The target is a transporter-associated domain-containing protein from Gemmatimonadota.

Target sequence: MVGQIYDEYDRPSGDSRPTPPAGTAPVITGSTPIREVNVAFGLELDEQDYTTIGGFLFGALGRLPKPGDQVAVKGALFEIVEMEGRRVGAVRVVRRAATGSEA

Starting binder sequence: SIKIDEDIFKNGDPEAVVRLFNDLINSGKASPREIYEAYLEARKIAEDNKDIRDVLELLEDGMMGKIKRKIKEEDS

Computed backbone of the complex, before any changes:
């Protein structure tokens, strides 16, 4: 059977107006245990070598963390929002869906 | 053995401390045991410098866990 030929495009193609994220990405403390991060966000971060998300991020960066630093893993992007002394204080967690990158 | 510059830990820049250990770990020129011994010595040297001591605590969580595991694997 031939496909549908008549197509309505009431929406402009390439409407690039920024859509704000649905709700605010969760923010967790840097002291949050890796096990809890894995459960809460469906991730597989290394629980053997790291105890907290702050420690994991520090190890991944290989340098002193700063606000705005980002670490990407399979399934998520972590952004350091705030330091607490020299420790990571607040971390924003942005889930990245694997299906969202396919065209 | 690893030579420790006491001045970096008494009066140094926190970034320099992190870079020192990151470089030691990534260079492959020092064994895990040598790195951990240097880390413990640094903690002694920096005991009266809160800013550097806090950075060394970060190293414990962020870098030394892997090092301690490697030491156990080599000694077993």
């Amino acid at each position: 059977m031939v496909g549908q030929i008549y197509d309505e495009y009431d929406r402009p193609s390439g409407d690039s107006r920024p859509t704000p994220p649905a709700g605010t990405a969760p923010v967790i403390t840097g002291s949050t245990p890796i096990r809890e991060v894995n459960v809460a966000f469906g991730l597989e971060l290394d629980e053997q070598d790291y105890t907290t998300i702050g420690g994991f991020l520090f190890g991944a960066l290989g340098r002193l963390p700063k606000p705005g630093d980002q670490v990407a893993v399979k399934g998520a992007l972590f952004e350091i929002v705030e330091m607490e002394g020299r420790r990571v204080g607040a971390v924003r967690v942005v889930r990245r869906a694997a299906t969202g990158s396919e065209a | 053995s690893i030579k420790i510059d006491e001045d970096i830990f008494k009066n140094g820049d926190p970034e320099a401390v992190v870079r020192l250990f990151n470089d030691l770990i990534n260079s492959g020129k020092a064994s895990p045991r040598e790195i951990y011994e240097a880390y413990l010595e640094a903690r002694k040297i920096a005991e009266d410098n809160k800013d550097i001591r806090d950075v060394l605590e970060l190293l414990e969580d962020g870098m030394m866990g892997k090092i301690k595991r490697k030491i156990k694997e080599e000694d077993s």

All structures and outcomes described here are predictions from a structural model, plausible but not verified by measurement.

## Step 1: G65P

Under G65P, the interface with the target is predicted to become much stronger. Gly65, in the binder's fourth helix, only grazes the target's loop residue Asp49, whereas the proline ring packs against it. Proline also restricts the backbone, which may settle the helix into a more favorable position. Elsewhere, the binder's Asp54 gains a hydrogen bond to the backbone of target Arg86 and packs against target Arg87, while binder residues Asn22 and Met63 lose touch with target Gly62. Pro65 is carried forward.

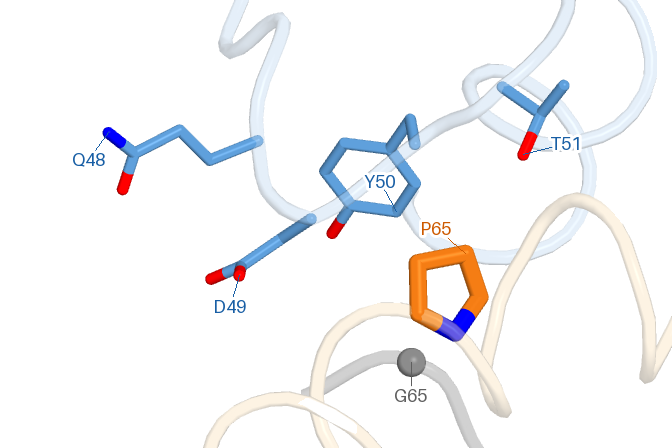
G65P near target residues Gln48, Asp49, Tyr50 and Thr51, with the old side chain in gray, the new one in orange and the target's residues in blue. The close-ups each come from a single predicted structure, whose polar contacts are dashed; the text follows the consensus of the predictions, so the two can differ.

## Step 2: E57D and K66R

For the variant with E57D and K66R, the predicted affinity improves. Both positions lie in the binder's fourth helix. Asp57 keeps the packing and salt bridge that glutamate makes with target Arg87, using a shorter side chain. Lys66 only packs against target Asp49, but arginine adds a salt bridge, a role that suits its broad guanidinium group. This step alone cannot divide the credit, and both substitutions are kept.

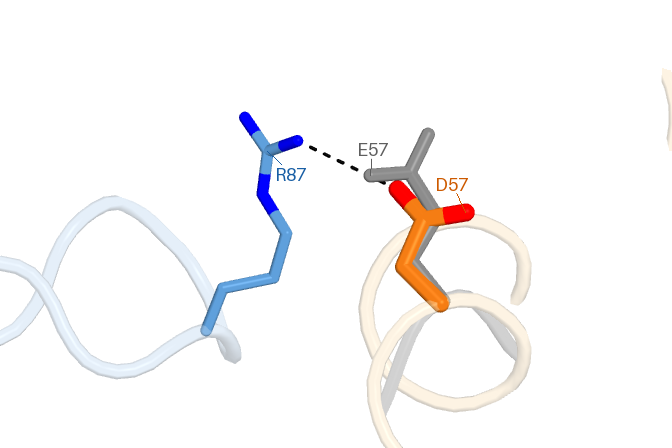
E57D beside target Arg87.

## Step 3: L59I

The model's output for L59I is severely impaired binding. Both leucine and isoleucine at this binder position pack against Phe58, which sits on a target helix. Isoleucine, however, branches next to the backbone and may nudge the binder out of place. Consistent with this, the binder's Asp54 loses its hydrogen bond to the backbone of target Arg86 and its packing on target Arg87. A new salt bridge from binder Asp61 to Arg87 does not appear to compensate. Leu59 stays.

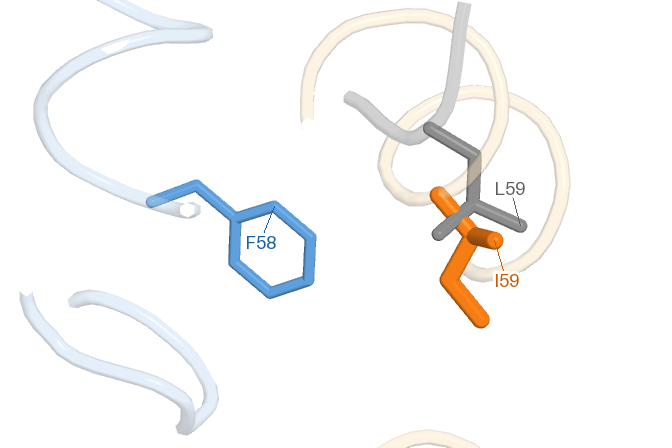
L59I beside target Phe58.

## Step 4: E47R

Under E47R, binding is expected to be essentially unaffected. Position 47 lies in a binder loop, where neither glutamate nor arginine makes a lasting contact with the target. Even a charge reversal seems to matter little here, and the substitution is not kept.

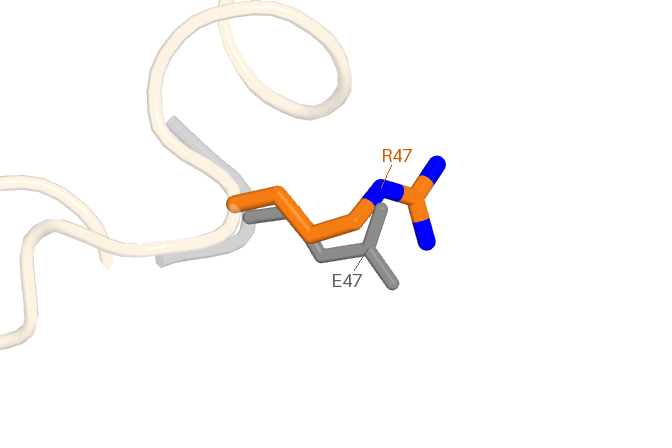
E47R, with no target residue close enough to be drawn.

## Step 5: D7E and E37S

Following D7E and E37S, the binder is predicted to hold the target about as tightly as the best design so far. The positions belong to its first and third helices, and neither engages the target before or after. Lengthening one acidic side chain and replacing another with serine presumably leaves the binding surface intact. Neither change is retained.

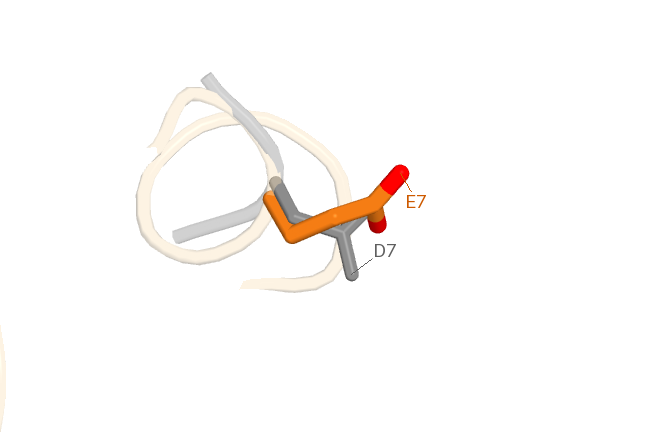
D7E, with no target residue near enough to appear.

## Step 6: M63W

What M63W produces in the model is much weaker binding. The binder's Met63 packs against target Phe58. Tryptophan keeps that contact and also reaches target Gly62, but binder Asp54 loses its hydrogen bond to the Arg86 backbone and its packing on Arg87. A rigid indole probably cannot adapt to this surface as flexible methionine can, and so shifts the helix. Met63 is retained.

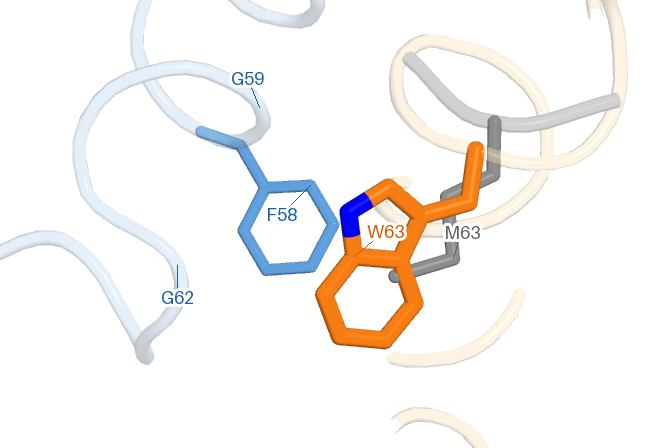
M63W near target Phe58, Gly59 and Gly62.

## Step 7: D57E

Under D57E, the modelled interface becomes weaker. This substitution restores the binder's original glutamate while leaving Arg66 in place, so it isolates one part of step 2 and indicates that aspartate contributes in its own right. Both acids pack against target Arg87 and form a salt bridge with it, so the contacts do not explain the preference. The shorter side chain may simply give up less freedom on pairing. Asp57 stays.

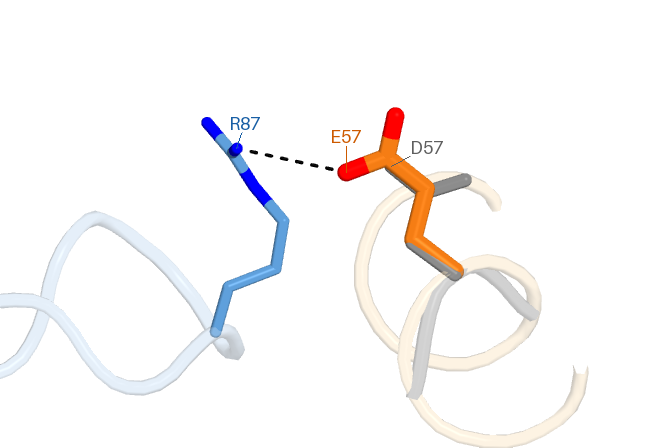
D57E beside target Arg87.

## Step 8: K10R

For the K10R variant, the computed affinity holds steady. Neither basic residue makes a persistent target contact from this position in the binder's first helix. Packing between binder Val55 and target Leu64 is lost, with no evident cost. The best design so far keeps Lys10.

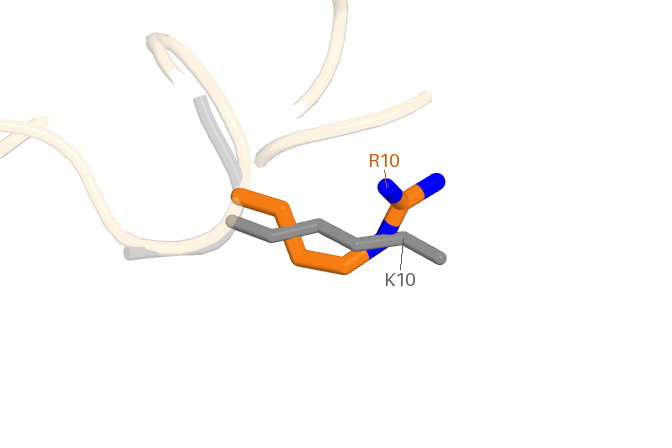
K10R, with no target residue within drawing range.

## Step 9: G62W

For G62W, the model gives greatly impaired binding. The binder's Gly62, in the fourth helix, lightly brushes target Asp49, Tyr50, Gly55 and Phe58. Tryptophan packs against Gly55 and Phe58, and binder residues Val18 and Leu58 gain contacts with target Arg63 and Arg86, respectively. However, binder Asp54 loses both its packing and its backbone hydrogen bond at Arg86. Glycine probably allows a close approach to the target's helix that a large ring obstructs. The substitution is discarded.

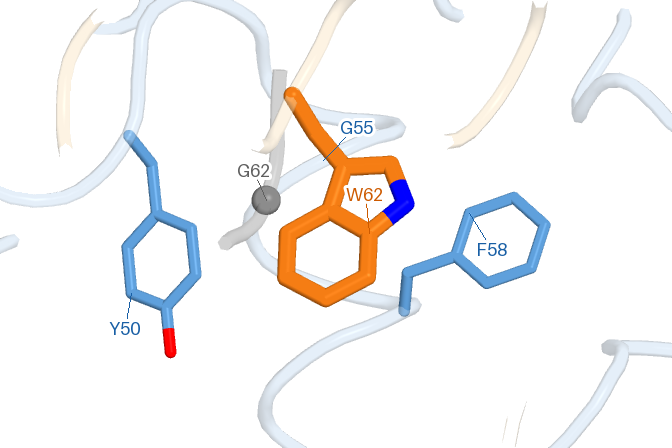
G62W facing target Tyr50, Gly55 and Phe58.

## Step 10: P14W and D54E

Under P14W and D54E, predicted binding is far worse. In the binder's second helix, Pro14 packs against target Arg86. Tryptophan also reaches target Leu64, while binder Glu15 and Val18 lose their contacts with that leucine, as if displaced.

In the fourth helix, Asp54 packs against both target arginines, 86 and 87, accepts a hydrogen bond from the backbone of the first and forms a salt bridge with the second. Glutamate has the same charge but only skims Arg86, which suggests that length matters. Either substitution could account for the decline, and neither is kept.

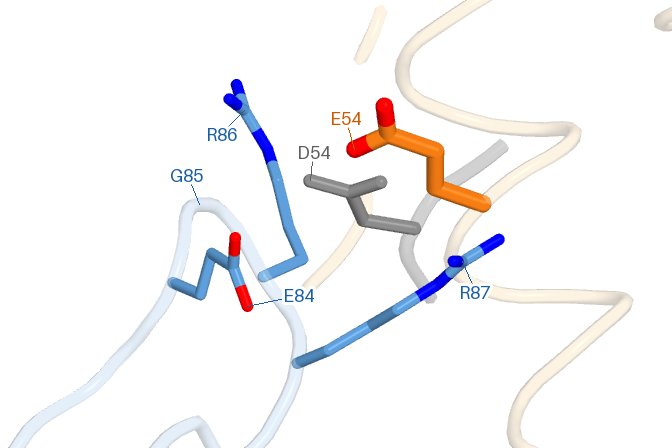
D54E near target Glu84, Gly85, Arg86 and Arg87.

## Step 11: V55E

Following V55E, the binder is expected to bind much less tightly. Its Val55, in the fourth helix, packs against target Leu64 and Arg86. With glutamate, the model cannot place the binder reliably, so the new contacts are uncertain. Although an acid near an arginine might seem attractive, the likely problem is a charge buried in a space suited to a small hydrophobic group. Val55 remains.

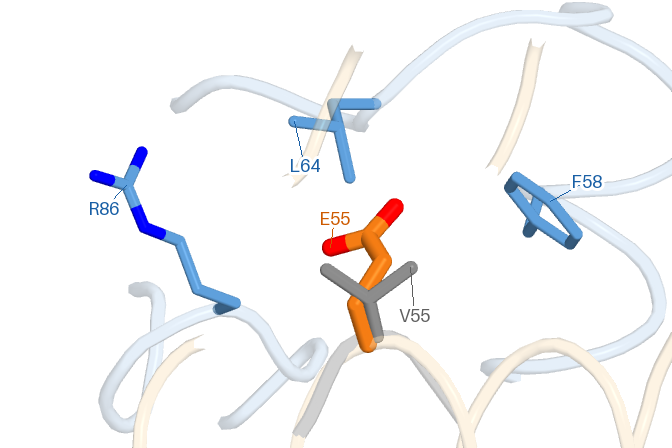
V55E laid onto the earlier design's pose, near target Phe58, Leu64 and Arg86.

## Step 12: E60R

What E60R produces is tighter predicted binding. Glutamate and arginine at this position in the binder's fourth helix both make only glancing contact with target Thr51, so direct contacts do not account for the gain. One possibility is longer-range electrostatics, since the target loop bearing Thr51 also carries the negative Asp49. Arg60 joins Asp57, Pro65 and Arg66 in the best design so far.

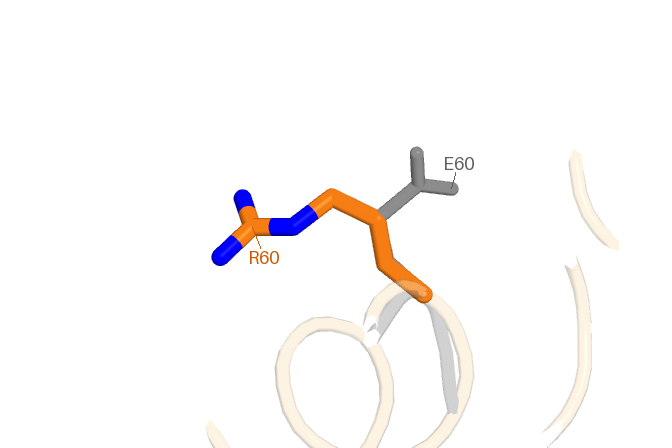
E60R, with no target residue close enough to be shown.

## Step 13: D54G

Under D54G, the interface is predicted to weaken. Without a side chain, binder position 54 loses its hydrogen bond to the backbone of target Arg86 and its salt bridge with target Arg87, and scarcely meets either residue. A new hydrogen bond from binder Asn22 to the backbone of target Gly62 does not seem to make up the difference. Glycine may also loosen the helix. This single substitution supports a role for aspartate itself, and Asp54 stays.

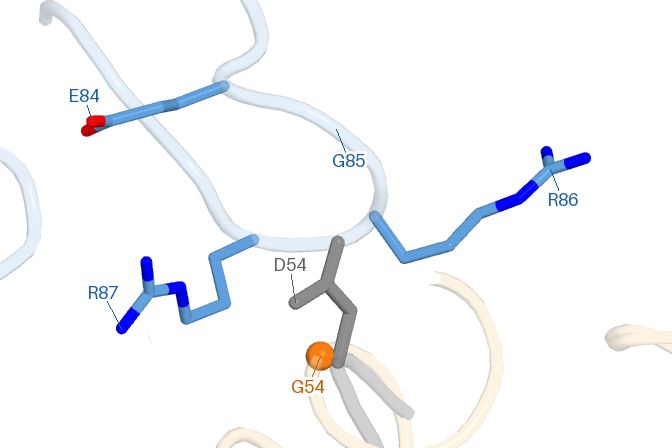
D54G near target Glu84, Gly85, Arg86 and Arg87.

## Step 14: D57W and G62H

For the variant with D57W and G62H, the modelled affinity declines sharply. The binder's Trp57 cannot form the salt bridge that aspartate makes with target Arg87, and hardly contacts it. His62 packs against target Gly55 and Phe58, as tryptophan does in step 9, and binder Asp54 again loses its hold on Arg86. The recurring pattern suggests crowding at position 62, although its cost cannot be separated from that of the lost charge pair. Both substitutions are dropped.

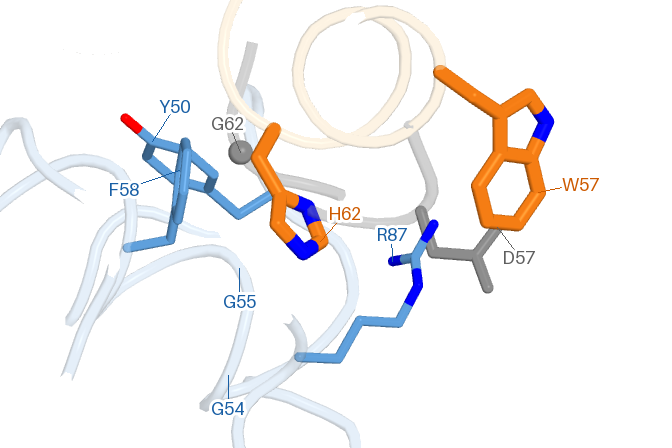
G62H and D57W near target Tyr50, Gly54, Gly55, Phe58 and Arg87.

## Step 15: L58A

The model's output for L58A is markedly impaired binding. The binder's Leu58 reaches from the fourth helix to target Phe58, Pro65 and Arg87, whereas alanine reaches only Phe58. Contacts around target Leu64 also rearrange, with binder Val18 and Val55 losing it and Pro14 gaining it. The small methyl group probably leaves a hydrophobic space unfilled at the center of the interface. Leu58 is retained.

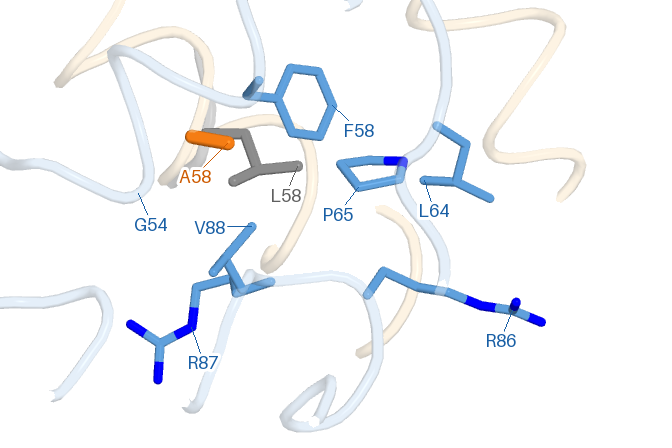
L58A among target Gly54, Phe58, Leu64, Pro65, Arg86, Arg87 and Val88.

## Step 16: P14S and E15L

Under P14S and E15L, computed binding is worse. In the binder's second helix, Ser14 keeps proline's packing on target Arg86 and adds a hydrogen bond to it, while Leu15 packs on target Leu64 as glutamate does. These look like good local matches, but binder Val55 loses contact with Leu64 and binder Asp57 loses its salt bridge with Arg87. The pair may shift the neighboring fourth helix, though neither substitution can be singled out. Neither is kept.

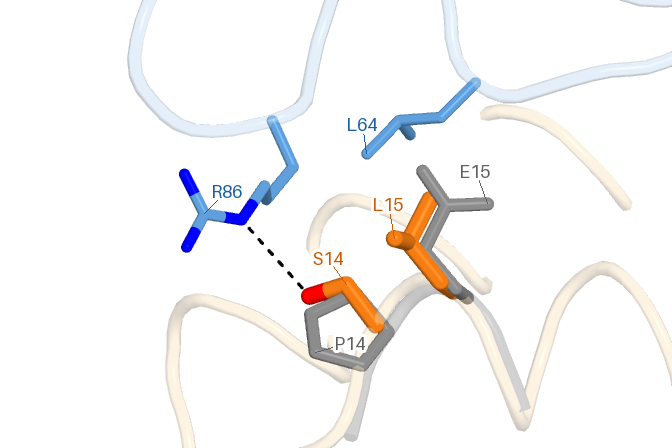
P14S and E15L beside target Leu64 and Arg86.

## Step 17: P14M and E15F

Following P14M and E15F, the binder is predicted to bind less tightly. Met14 and Phe15 pack against target Arg86 and Leu64, respectively, just as the original residues do. Meanwhile, binder Val55 loses its packing on Arg86, and binder Arg66 loses its salt bridge with target Asp49. Proline may help define the start of the second helix, or glutamate may suit this edge better than a hydrophobic residue, but paired changes cannot distinguish these ideas. Pro14 and Glu15 stay.

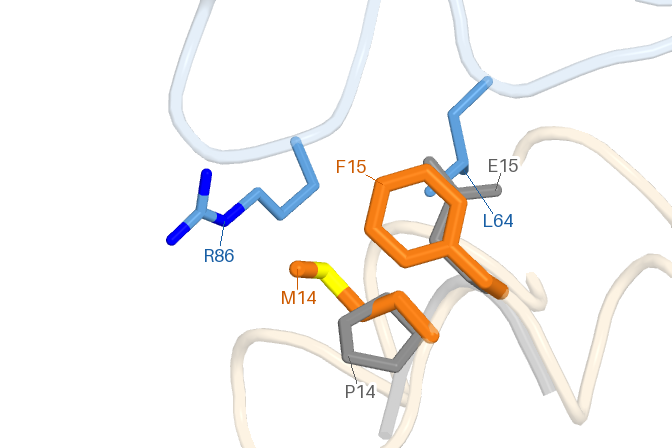
P14M and E15F beside target Leu64 and Arg86.

## What the target asks of a binder

The best design overall comes from step 12 and carries E57D, E60R, G65P and K66R. It is predicted to bind far better than the starting design, with a confidently modelled interface.

Final binder sequence: SIKIDEDIFKNGDPEAVVRLFNDLINSGKASPREIYEAYLEARKIAEDNKDIRDVLDLLRDGMMPRIKRKIKEEDS

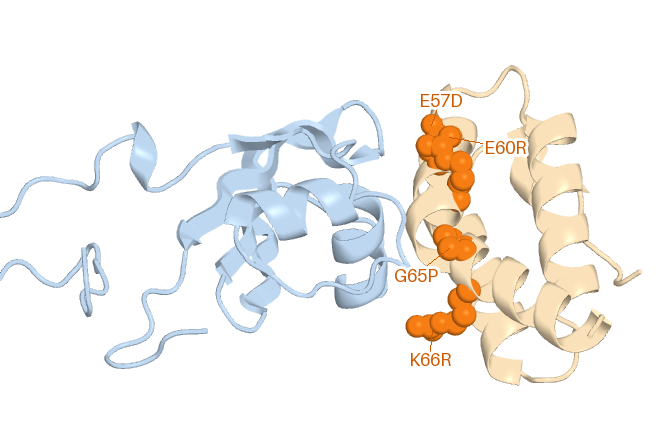
The whole final complex, with the target in pale blue, the binder in pale orange and the side chains that differ from the start as orange spheres.

The predictions favor a closely fitted hydrophobic center around target Phe58, Leu64 and Pro65. The binder's fourth helix supplies a small nonpolar Val55, leucines at 58 and 59 and a flexible Met63, with Val18 contributing from the second helix. Glycine at binder position 62 appears to leave the room needed for a close approach.

Toward target Arg86 and Arg87, the predictions favor short acidic side chains at binder positions 54 and 57, accompanied by an untested salt bridge from Asp51. Pro14 and Glu15 fare better at this edge than the replacements tried, though these were only tested in combination. Toward the target loop from Asp49 to Thr52, the favored binder has Pro65 for packing, Arg66 and Arg69 for salt bridges, Asp61 for hydrogen bonds to the threonines, and Arg60 nearby. Of these, only Pro65 and Arg60 were tested alone.

The predictions argue against large rings at binder positions 62 and 63, isoleucine at 59, an acid at 55, and trimming the side chain at 54 or 58. The changes tried away from the interface, at 7, 10, 37 and 47, offer no predicted gain. Added bulk often wins a local contact while loosening Asp54 from the target's Arg86 backbone, so each substitution is best judged by its effect on the whole interface.